The target was ribonuclease VapC from unclassified Betaproteobacteria.

Target sequence: MPISPRTLAATCASASVPGAIVDSGALVAWFNRRDRHHARVRAYLDGFRGELVTTWPVLVETVHLLPTRLGVAFLQWVNAGGVTIHEMPPDSIATIATLVAKYADNAMDVTDASLLWLADRSGVSDMITIDDAHFAAYRTPGGKALRNLI

Starting minibinder sequence: SELEEEIVEYLKNLSDEELKEFLKEFLEIVKEEVEKTAKSKEEKVIKYSQISFAAEKILRKVERLEDVPDSHKQIANLLLNALYRLVDESR

Modelled complex:
Amino acid sequence: MPISPRTLAATCASASVPGAIVDSGALVAWFNRRDRHHARVRAYLDGFRGELVTTWPVLVETVHLLPTRLGVAFLQWVNAGGVTIHEMPPDSIATIATLVAKYADNAMDVTDASLLWLADRSGVSDMITIDDAHFAAYRTPGGKALRNLI
Amino acid sequence: SELEEEIVEYLKNLSDEELKEFLKEFLEIVKEEVEKTAKSKEEKVIKYSQISFAAEKILRKVERLEDVPDSHKQIANLLLNALYRLVDESR
């Protein structure tokens, strides 16, 4: 089939929307069956069929919080497509700085800010986290609240 | 998908000028379709966001291919900036 700008537009308009943004706490709990939240996260995610999306800061934090053997398994799973790591261009740094400053009283870190940036950029507000209270206070740059699916 | 992979390969092989013209036309088609079909500000934001995110995924796949020049990345970034500006303006 000949490729045209209309082909790209139709493809983008019909593309599946990511099913959820996932944070590091949920990924750690999923991969470590000793984690106190493992059963909760597993009950939801083992049947989840949508695309999971997250950021490089979440990948780094997840590996940091897992024992090495599980961190390697997690990286292999990411490499096989288990979660999509969305690239953060350098111009996202301004948004990150604004968010961290705005939520300084909540001690928002770069990892949290990266998820708010991703939610704003993707239009996805559904999130998978073990820490409902932590994210309940945050709003994306566009003013949207995140909804925890678990 | 197979079609998505065909698109990625096609875009990889465009010259800078061909890519610029392709993406300019793509942008105009997206604007025309969203403005024609969206029934509210909220729907407009959603449609632009979803299309922009999908376009970004495709353009990033092109950039990860071997022998893709930095100028293709720069051109793709100009498109993505324009798309996300449309999202902001629709709010």

Every structure and binding outcome described here was predicted by computation, and none was measured.

## Candidate 1: Y84V

Predicted binding worsened with Y84V, and the starting design remained the baseline. Tyr84, on binder helix 4, had rested against target Arg121. Valine kept that contact, though its shorter side chain probably covered less of the arginine. Binder Gln50 and Ile51 also lost touch with target Val17 and Ala13, respectively.

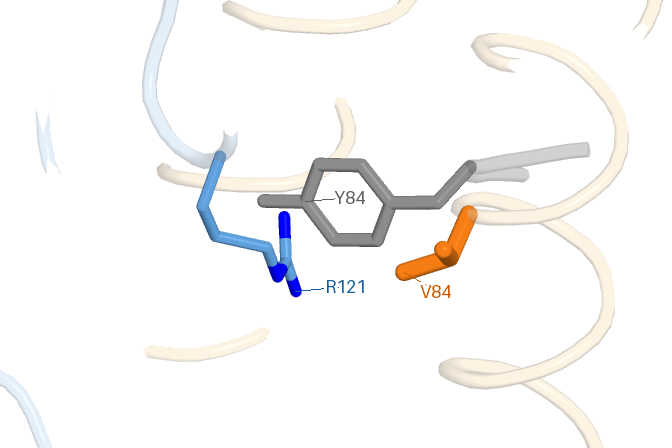
Y84V beside target Arg121, with the old side chain in gray, the new one in orange and the target in blue. Each close-up shows one of several predicted models, with close polar atoms joined by dashes; a bond that most other predictions lack is treated as absent in the text.

## Candidate 2: F53L

After F53L, modelled binding fell below the baseline. Phe53, on binder helix 3, had nestled among target Pro18, His86, Leu118 and Ser122, whereas leucine met only target Val53. A broad aromatic ring apparently spanned this patch better than a branched chain.

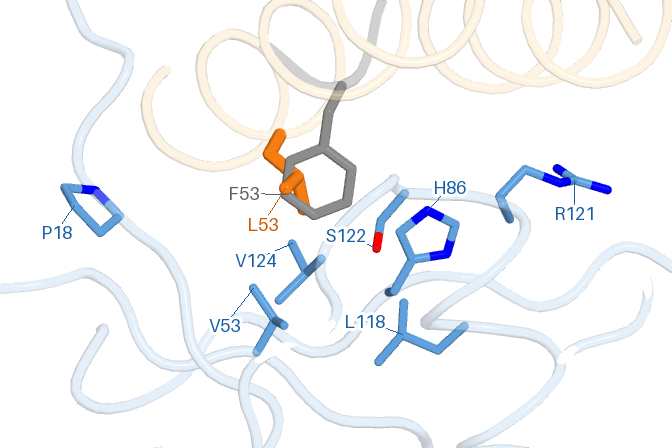
F53L among target residues including Pro18, Val53, His86, Leu118 and Ser122.

## Candidate 3: E56T

The sequence containing E56T was predicted to bind more loosely. Glu56, on binder helix 3, had lain against target His86, hydrogen-bonded to it and formed a salt bridge with target Arg121. Threonine made no lasting contact, presumably because it lacked both the reach and the charge.

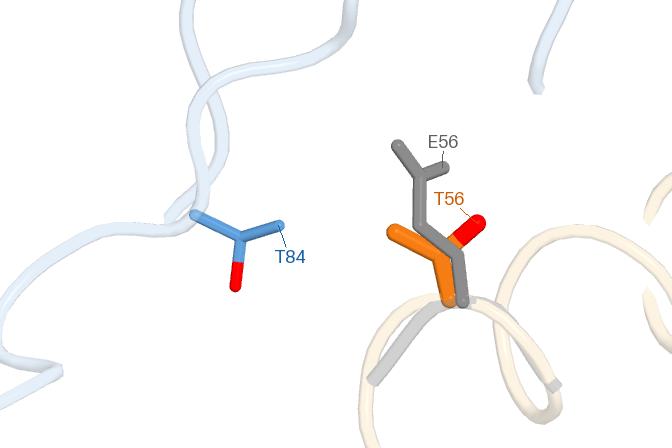
E56T near target Thr84, with the old binder superimposed on the new pose.

## Candidate 4: Y10F

Y10F neither helped nor hurt computed binding appreciably, and it was not kept. Either ring at this position on binder helix 1 leaned on target Ile3, suggesting that the tyrosine hydroxyl contributed little.

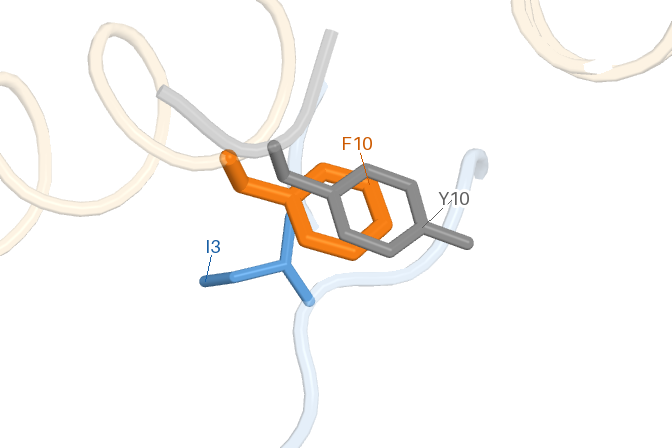
Y10F beside target Ile3.

## Candidate 5: K57R

According to the prediction, K57R made the binder better at holding the target, and this candidate became the baseline. Arginine preserved the salt bridge that lysine had made from binder helix 3 to target Glu51, and its flat guanidinium group may have paired more favorably with the carboxylate. Elsewhere, binder Phe53 gained contact with target Arg121, and binder Glu63 no longer sat near the like charge of target Glu87.

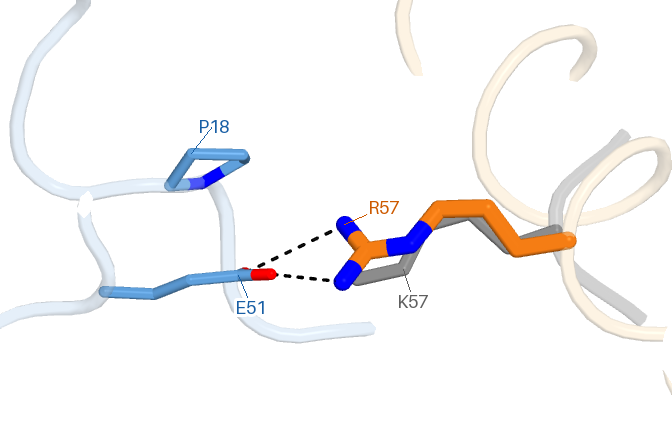
K57R with target Pro18 and Glu51.

## Candidate 6: E56Q

Predicted binding worsened sharply with E56Q. Glutamine only grazed target Ile85, His86 and Glu87, giving up the hydrogen bond to His86 and the salt bridge to Arg121. Binder Phe53 also parted from target Leu118 and Arg121. Because the edit nearly preserved side-chain size, the result pointed to a need for the negative charge.

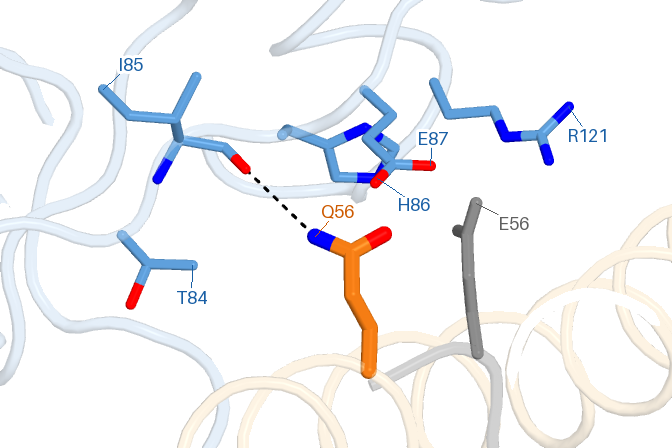
E56Q near target Thr84, Ile85, His86, Glu87 and Arg121.

## Candidate 7: R57F

After R57F, modelled binding dropped far below the baseline. Phenylalanine lay against target Glu51 but could not replace the salt bridge, probably leaving that carboxylate partly covered without a countercharge. Binder Phe53 lost contact with target Leu118, and binder Tyr84 lost a hydrogen bond that it made to the backbone of target Arg121 in the baseline.

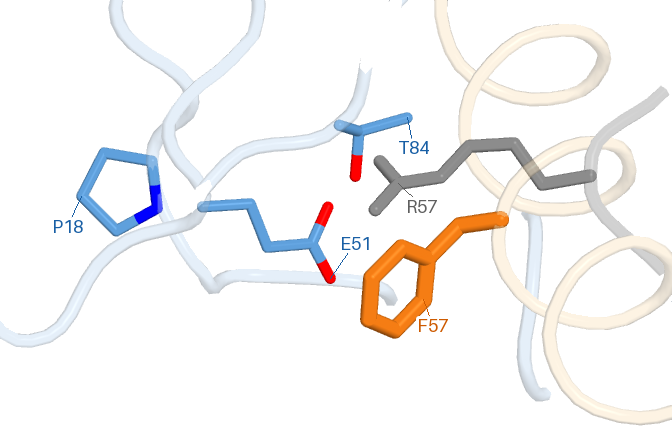
R57F with target Pro18, Glu51 and Thr84.

## Candidate 8: E25H+Q50H

The sequence containing E25H+Q50H was predicted to bind more tightly, and both edits joined K57R in the baseline. On binder helix 2, His25 rested on target Pro5 as glutamate had. On helix 3, Gln50 had touched target Val17, whereas His50 lay against target Ala13 and hydrogen-bonded to the backbone of Cys12, Ala13 and Ala15. These bonds near the end of a target helix offered a plausible explanation, but neither edit was tested alone.

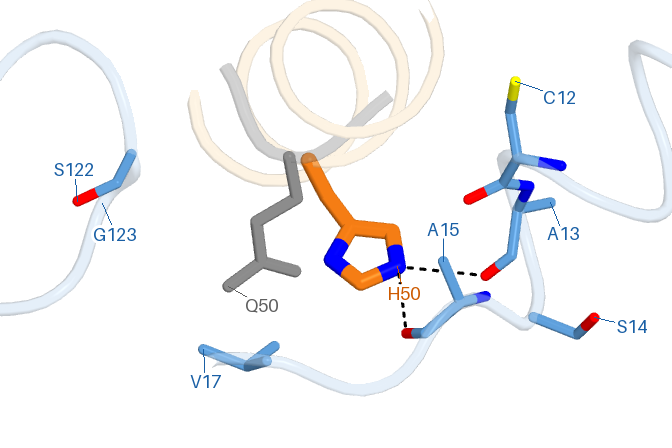
Q50H near target residues including Cys12, Ala13, Ala15 and Val17.

## Candidate 9: E56Q

On the updated baseline, E56Q hurt computed binding severely. Glutamine found a hydrogen bond to the backbone of target Ile85, but the links to target His86 and Arg121 vanished again. Binder His50 also lost its hold on target Cys12 and Ala13. A neutral backbone bond seemed a poor substitute for the charged pairing.

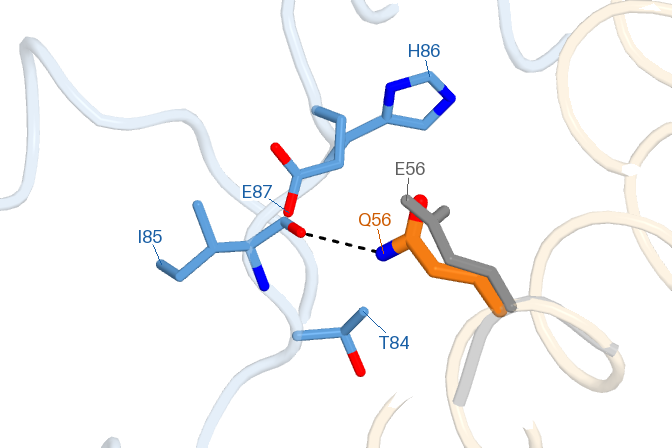
E56Q near target Thr84, Ile85, His86 and Glu87, with the old binder superimposed on the new pose.

## Candidate 10: A55G+Y84W

According to the prediction, A55G+Y84W made the binder much worse at holding the target. Position 55, on binder helix 3, only brushed target Cys12 as either residue. Binder Trp84 stayed against target Arg121 but lacked tyrosine's hydrogen bond to its backbone, while binder Phe53 lost contact with target Leu118 and Arg121. Glycine may have loosened the helix, or the larger ring may have fitted poorly; their effects could not be separated.

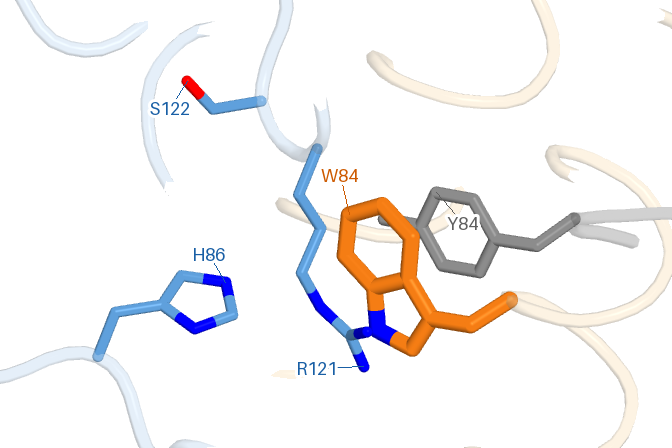
Y84W with target His86, Arg121 and Ser122.

## Candidate 11: V30H+E56P

Predicted binding worsened greatly with V30H+E56P. Val30, on binder helix 2, had scarcely reached target Ala9, while binder Glu56 had engaged target His86 and Arg121. The candidate could not be placed reliably on the target, so its contacts were unknown. Proline removed the carboxylate and may have distorted helix 3, although histidine could also have contributed.

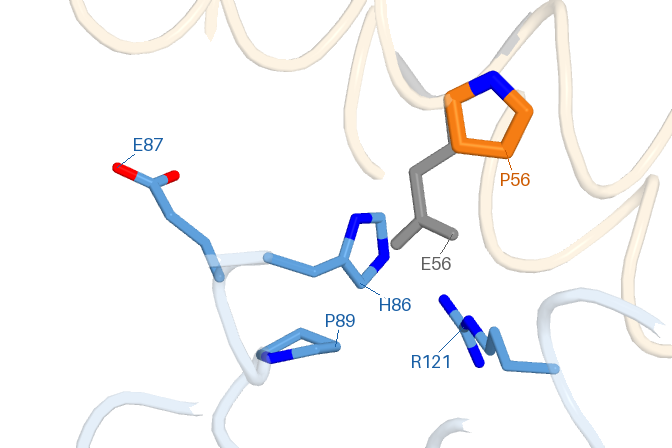
E56P near target His86, Glu87, Pro89 and Arg121, with the candidate superimposed on the earlier design's pose.

## Candidate 12: F26E

After F26E, modelled binding moved steeply downward from the baseline. Phe26, on binder helix 2, had covered target Leu8, Ala9 and Cys12. Glutamate hydrogen-bonded to the backbone of Leu8 and Ala9 but packed only against Leu8, and binder Ile7 and Phe22 lost contact with target Ile3. Placing a charge on this largely nonpolar surface probably cost more than the new bonds returned.

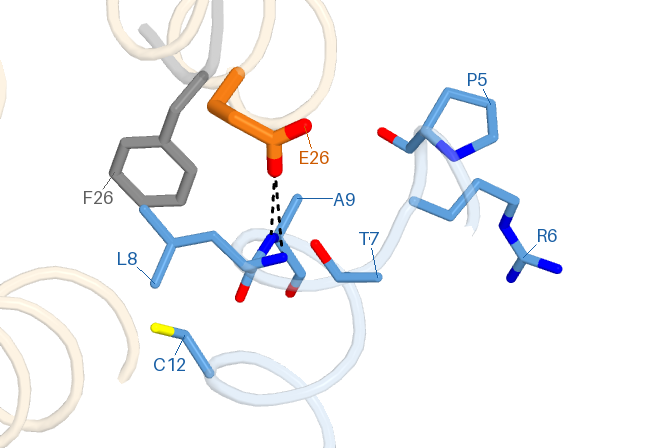
F26E facing target residues including Leu8, Ala9 and Cys12.

## Candidate 13: S49Q

The sequence containing S49Q was predicted to bind more tightly and became the baseline. Ser49, on binder helix 3, had made only glancing contact with target Arg121. Glutamine formed a hydrogen bond to the backbone of target Asp120, its extra length apparently adding a link without sacrificing others.

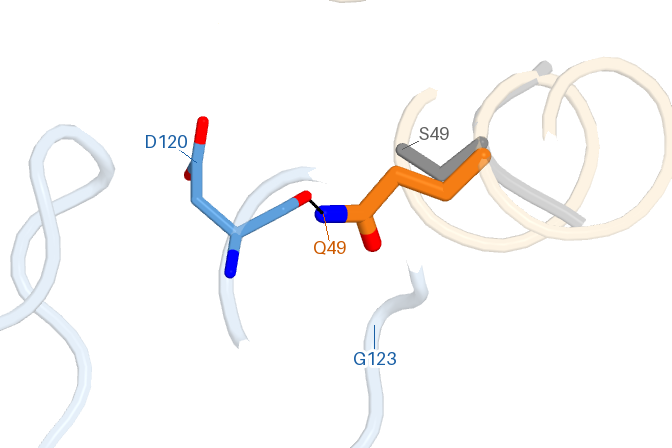
S49Q with target Asp120 and Gly123.

## Candidate 14: Y10R

Y10R did little to help or hurt computed binding and was not carried forward. Arginine retained tyrosine's contact with target Ile3 and added a hydrogen bond to its backbone. Binder Arg60, however, lost its salt bridge to target Glu87, and binder Ile7 left target Thr7, so gains and losses may have cancelled.

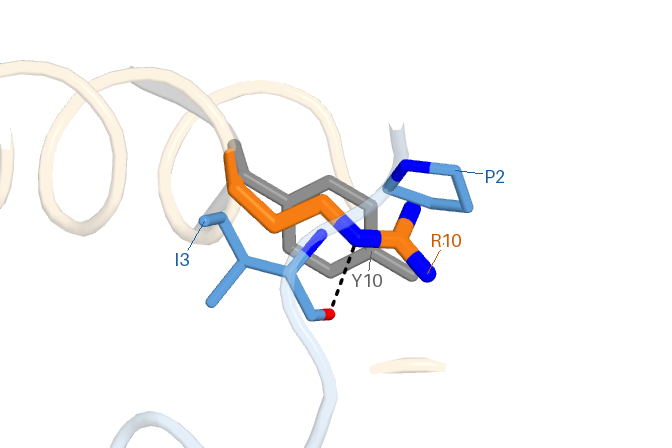
Y10R beside target Pro2 and Ile3.

## Candidate 15: H50V+E56Y

According to the prediction, H50V+E56Y left the binder far worse at holding the target. Valine's nonpolar side chain could not reproduce histidine's bonds to the backbone of target Cys12, Ala13 and Ala15, and merely skimmed them. Binder Tyr56 lay against target His86 and Glu87 and bonded to the Glu87 backbone, but the salt bridge to target Arg121 was gone. Either loss, or both, could have caused the decline.

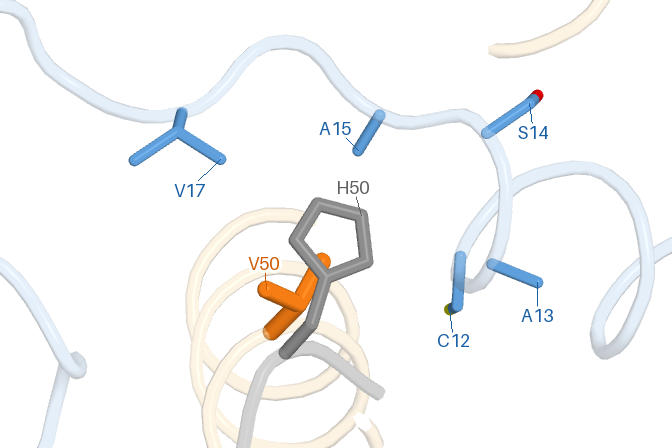
H50V near target Cys12, Ala13, Ser14, Ala15 and Val17.

## Candidate 16: Y84S

Predicted binding worsened with Y84S. Tyrosine had both rested on target Arg121 and bonded to its backbone, whereas serine made no persistent contact. Binder His50 also disengaged from target Cys12 and Ala13. A hydroxyl alone seemed insufficient without the ring that carried it to the target.

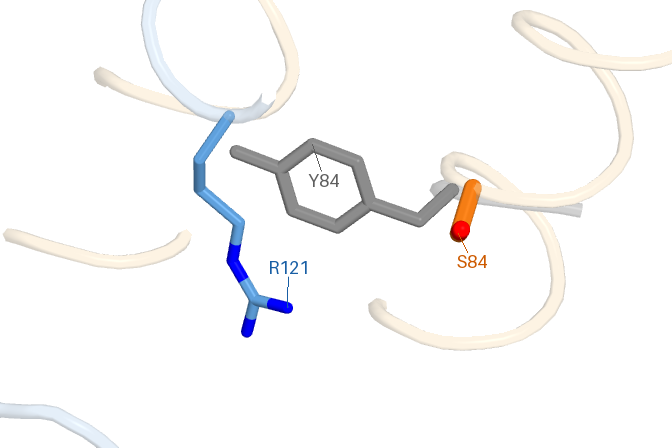
Y84S near target Arg121.

## Candidate 17: S52A

After S52A, modelled binding stayed about level with the baseline, which was retained. Neither serine nor alanine at this position on binder helix 3 touched the target consistently, which probably explained the tolerance.

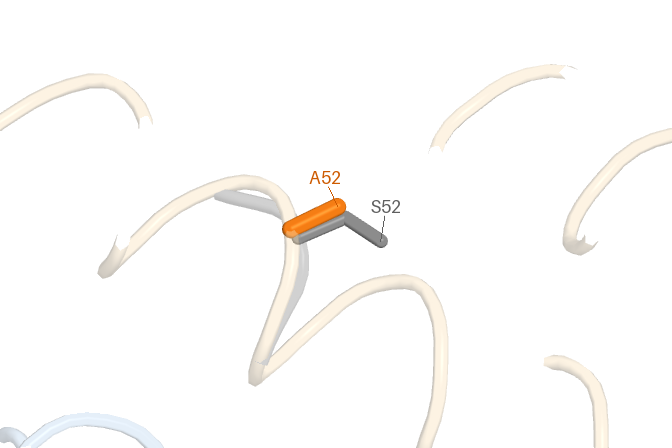
S52A, with no target residue close enough to be drawn.

## The final design and what the predictions favored

The best design was candidate 13, carrying E25H+S49Q+Q50H+K57R. It was predicted to bind far better than the starting design, and its interface was modelled with confidence.

Final sequence: SELEEEIVEYLKNLSDEELKEFLKHFLEIVKEEVEKTAKSKEEKVIKYQHISFAAERILRKVERLEDVPDSHKQIANLLLNALYRLVDESR

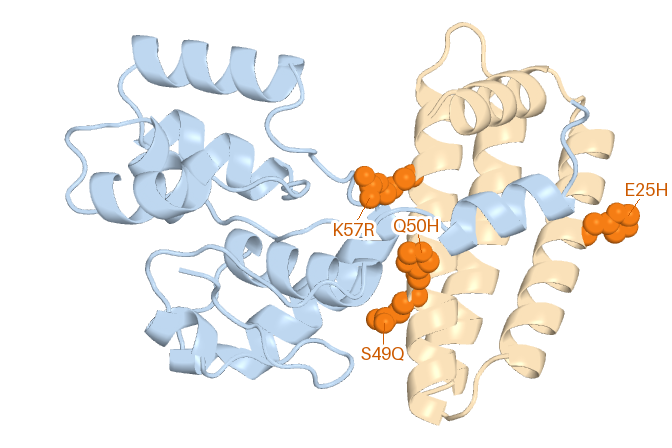
The final complex, with the target in pale blue, the binder in pale orange and the side chains that differ from the start as orange spheres.

The predictions favored a nonpolar binder face against the target stretch from Ile3 to Ala13. Binder Ile7, Phe22, Phe26, Ile51 and Ile58 supplied much of it, although of these only Phe26 was tested. Binder Phe53 covered a second patch around target Pro18 and Leu118, where its ring was preferred to leucine.

Among the binder's polar contacts, the predictions favored a carboxylate at position 56 for target His86 and Arg121, and arginine at 57 for target Glu51. They also favored side chains able to hydrogen-bond to the target backbone: Gln49, Tyr84 and probably His50, whose gain came only together with His25. Binder positions 10 and 52 tolerated the edits tried.

The changes to avoid, on this computed evidence, were removing the charge at binder position 56 or 57, putting an acid at 26, and trading the ring at 53 or 84 for a smaller side chain. Glycine and proline in helix 3 were also suspect, though each was tried only alongside another edit.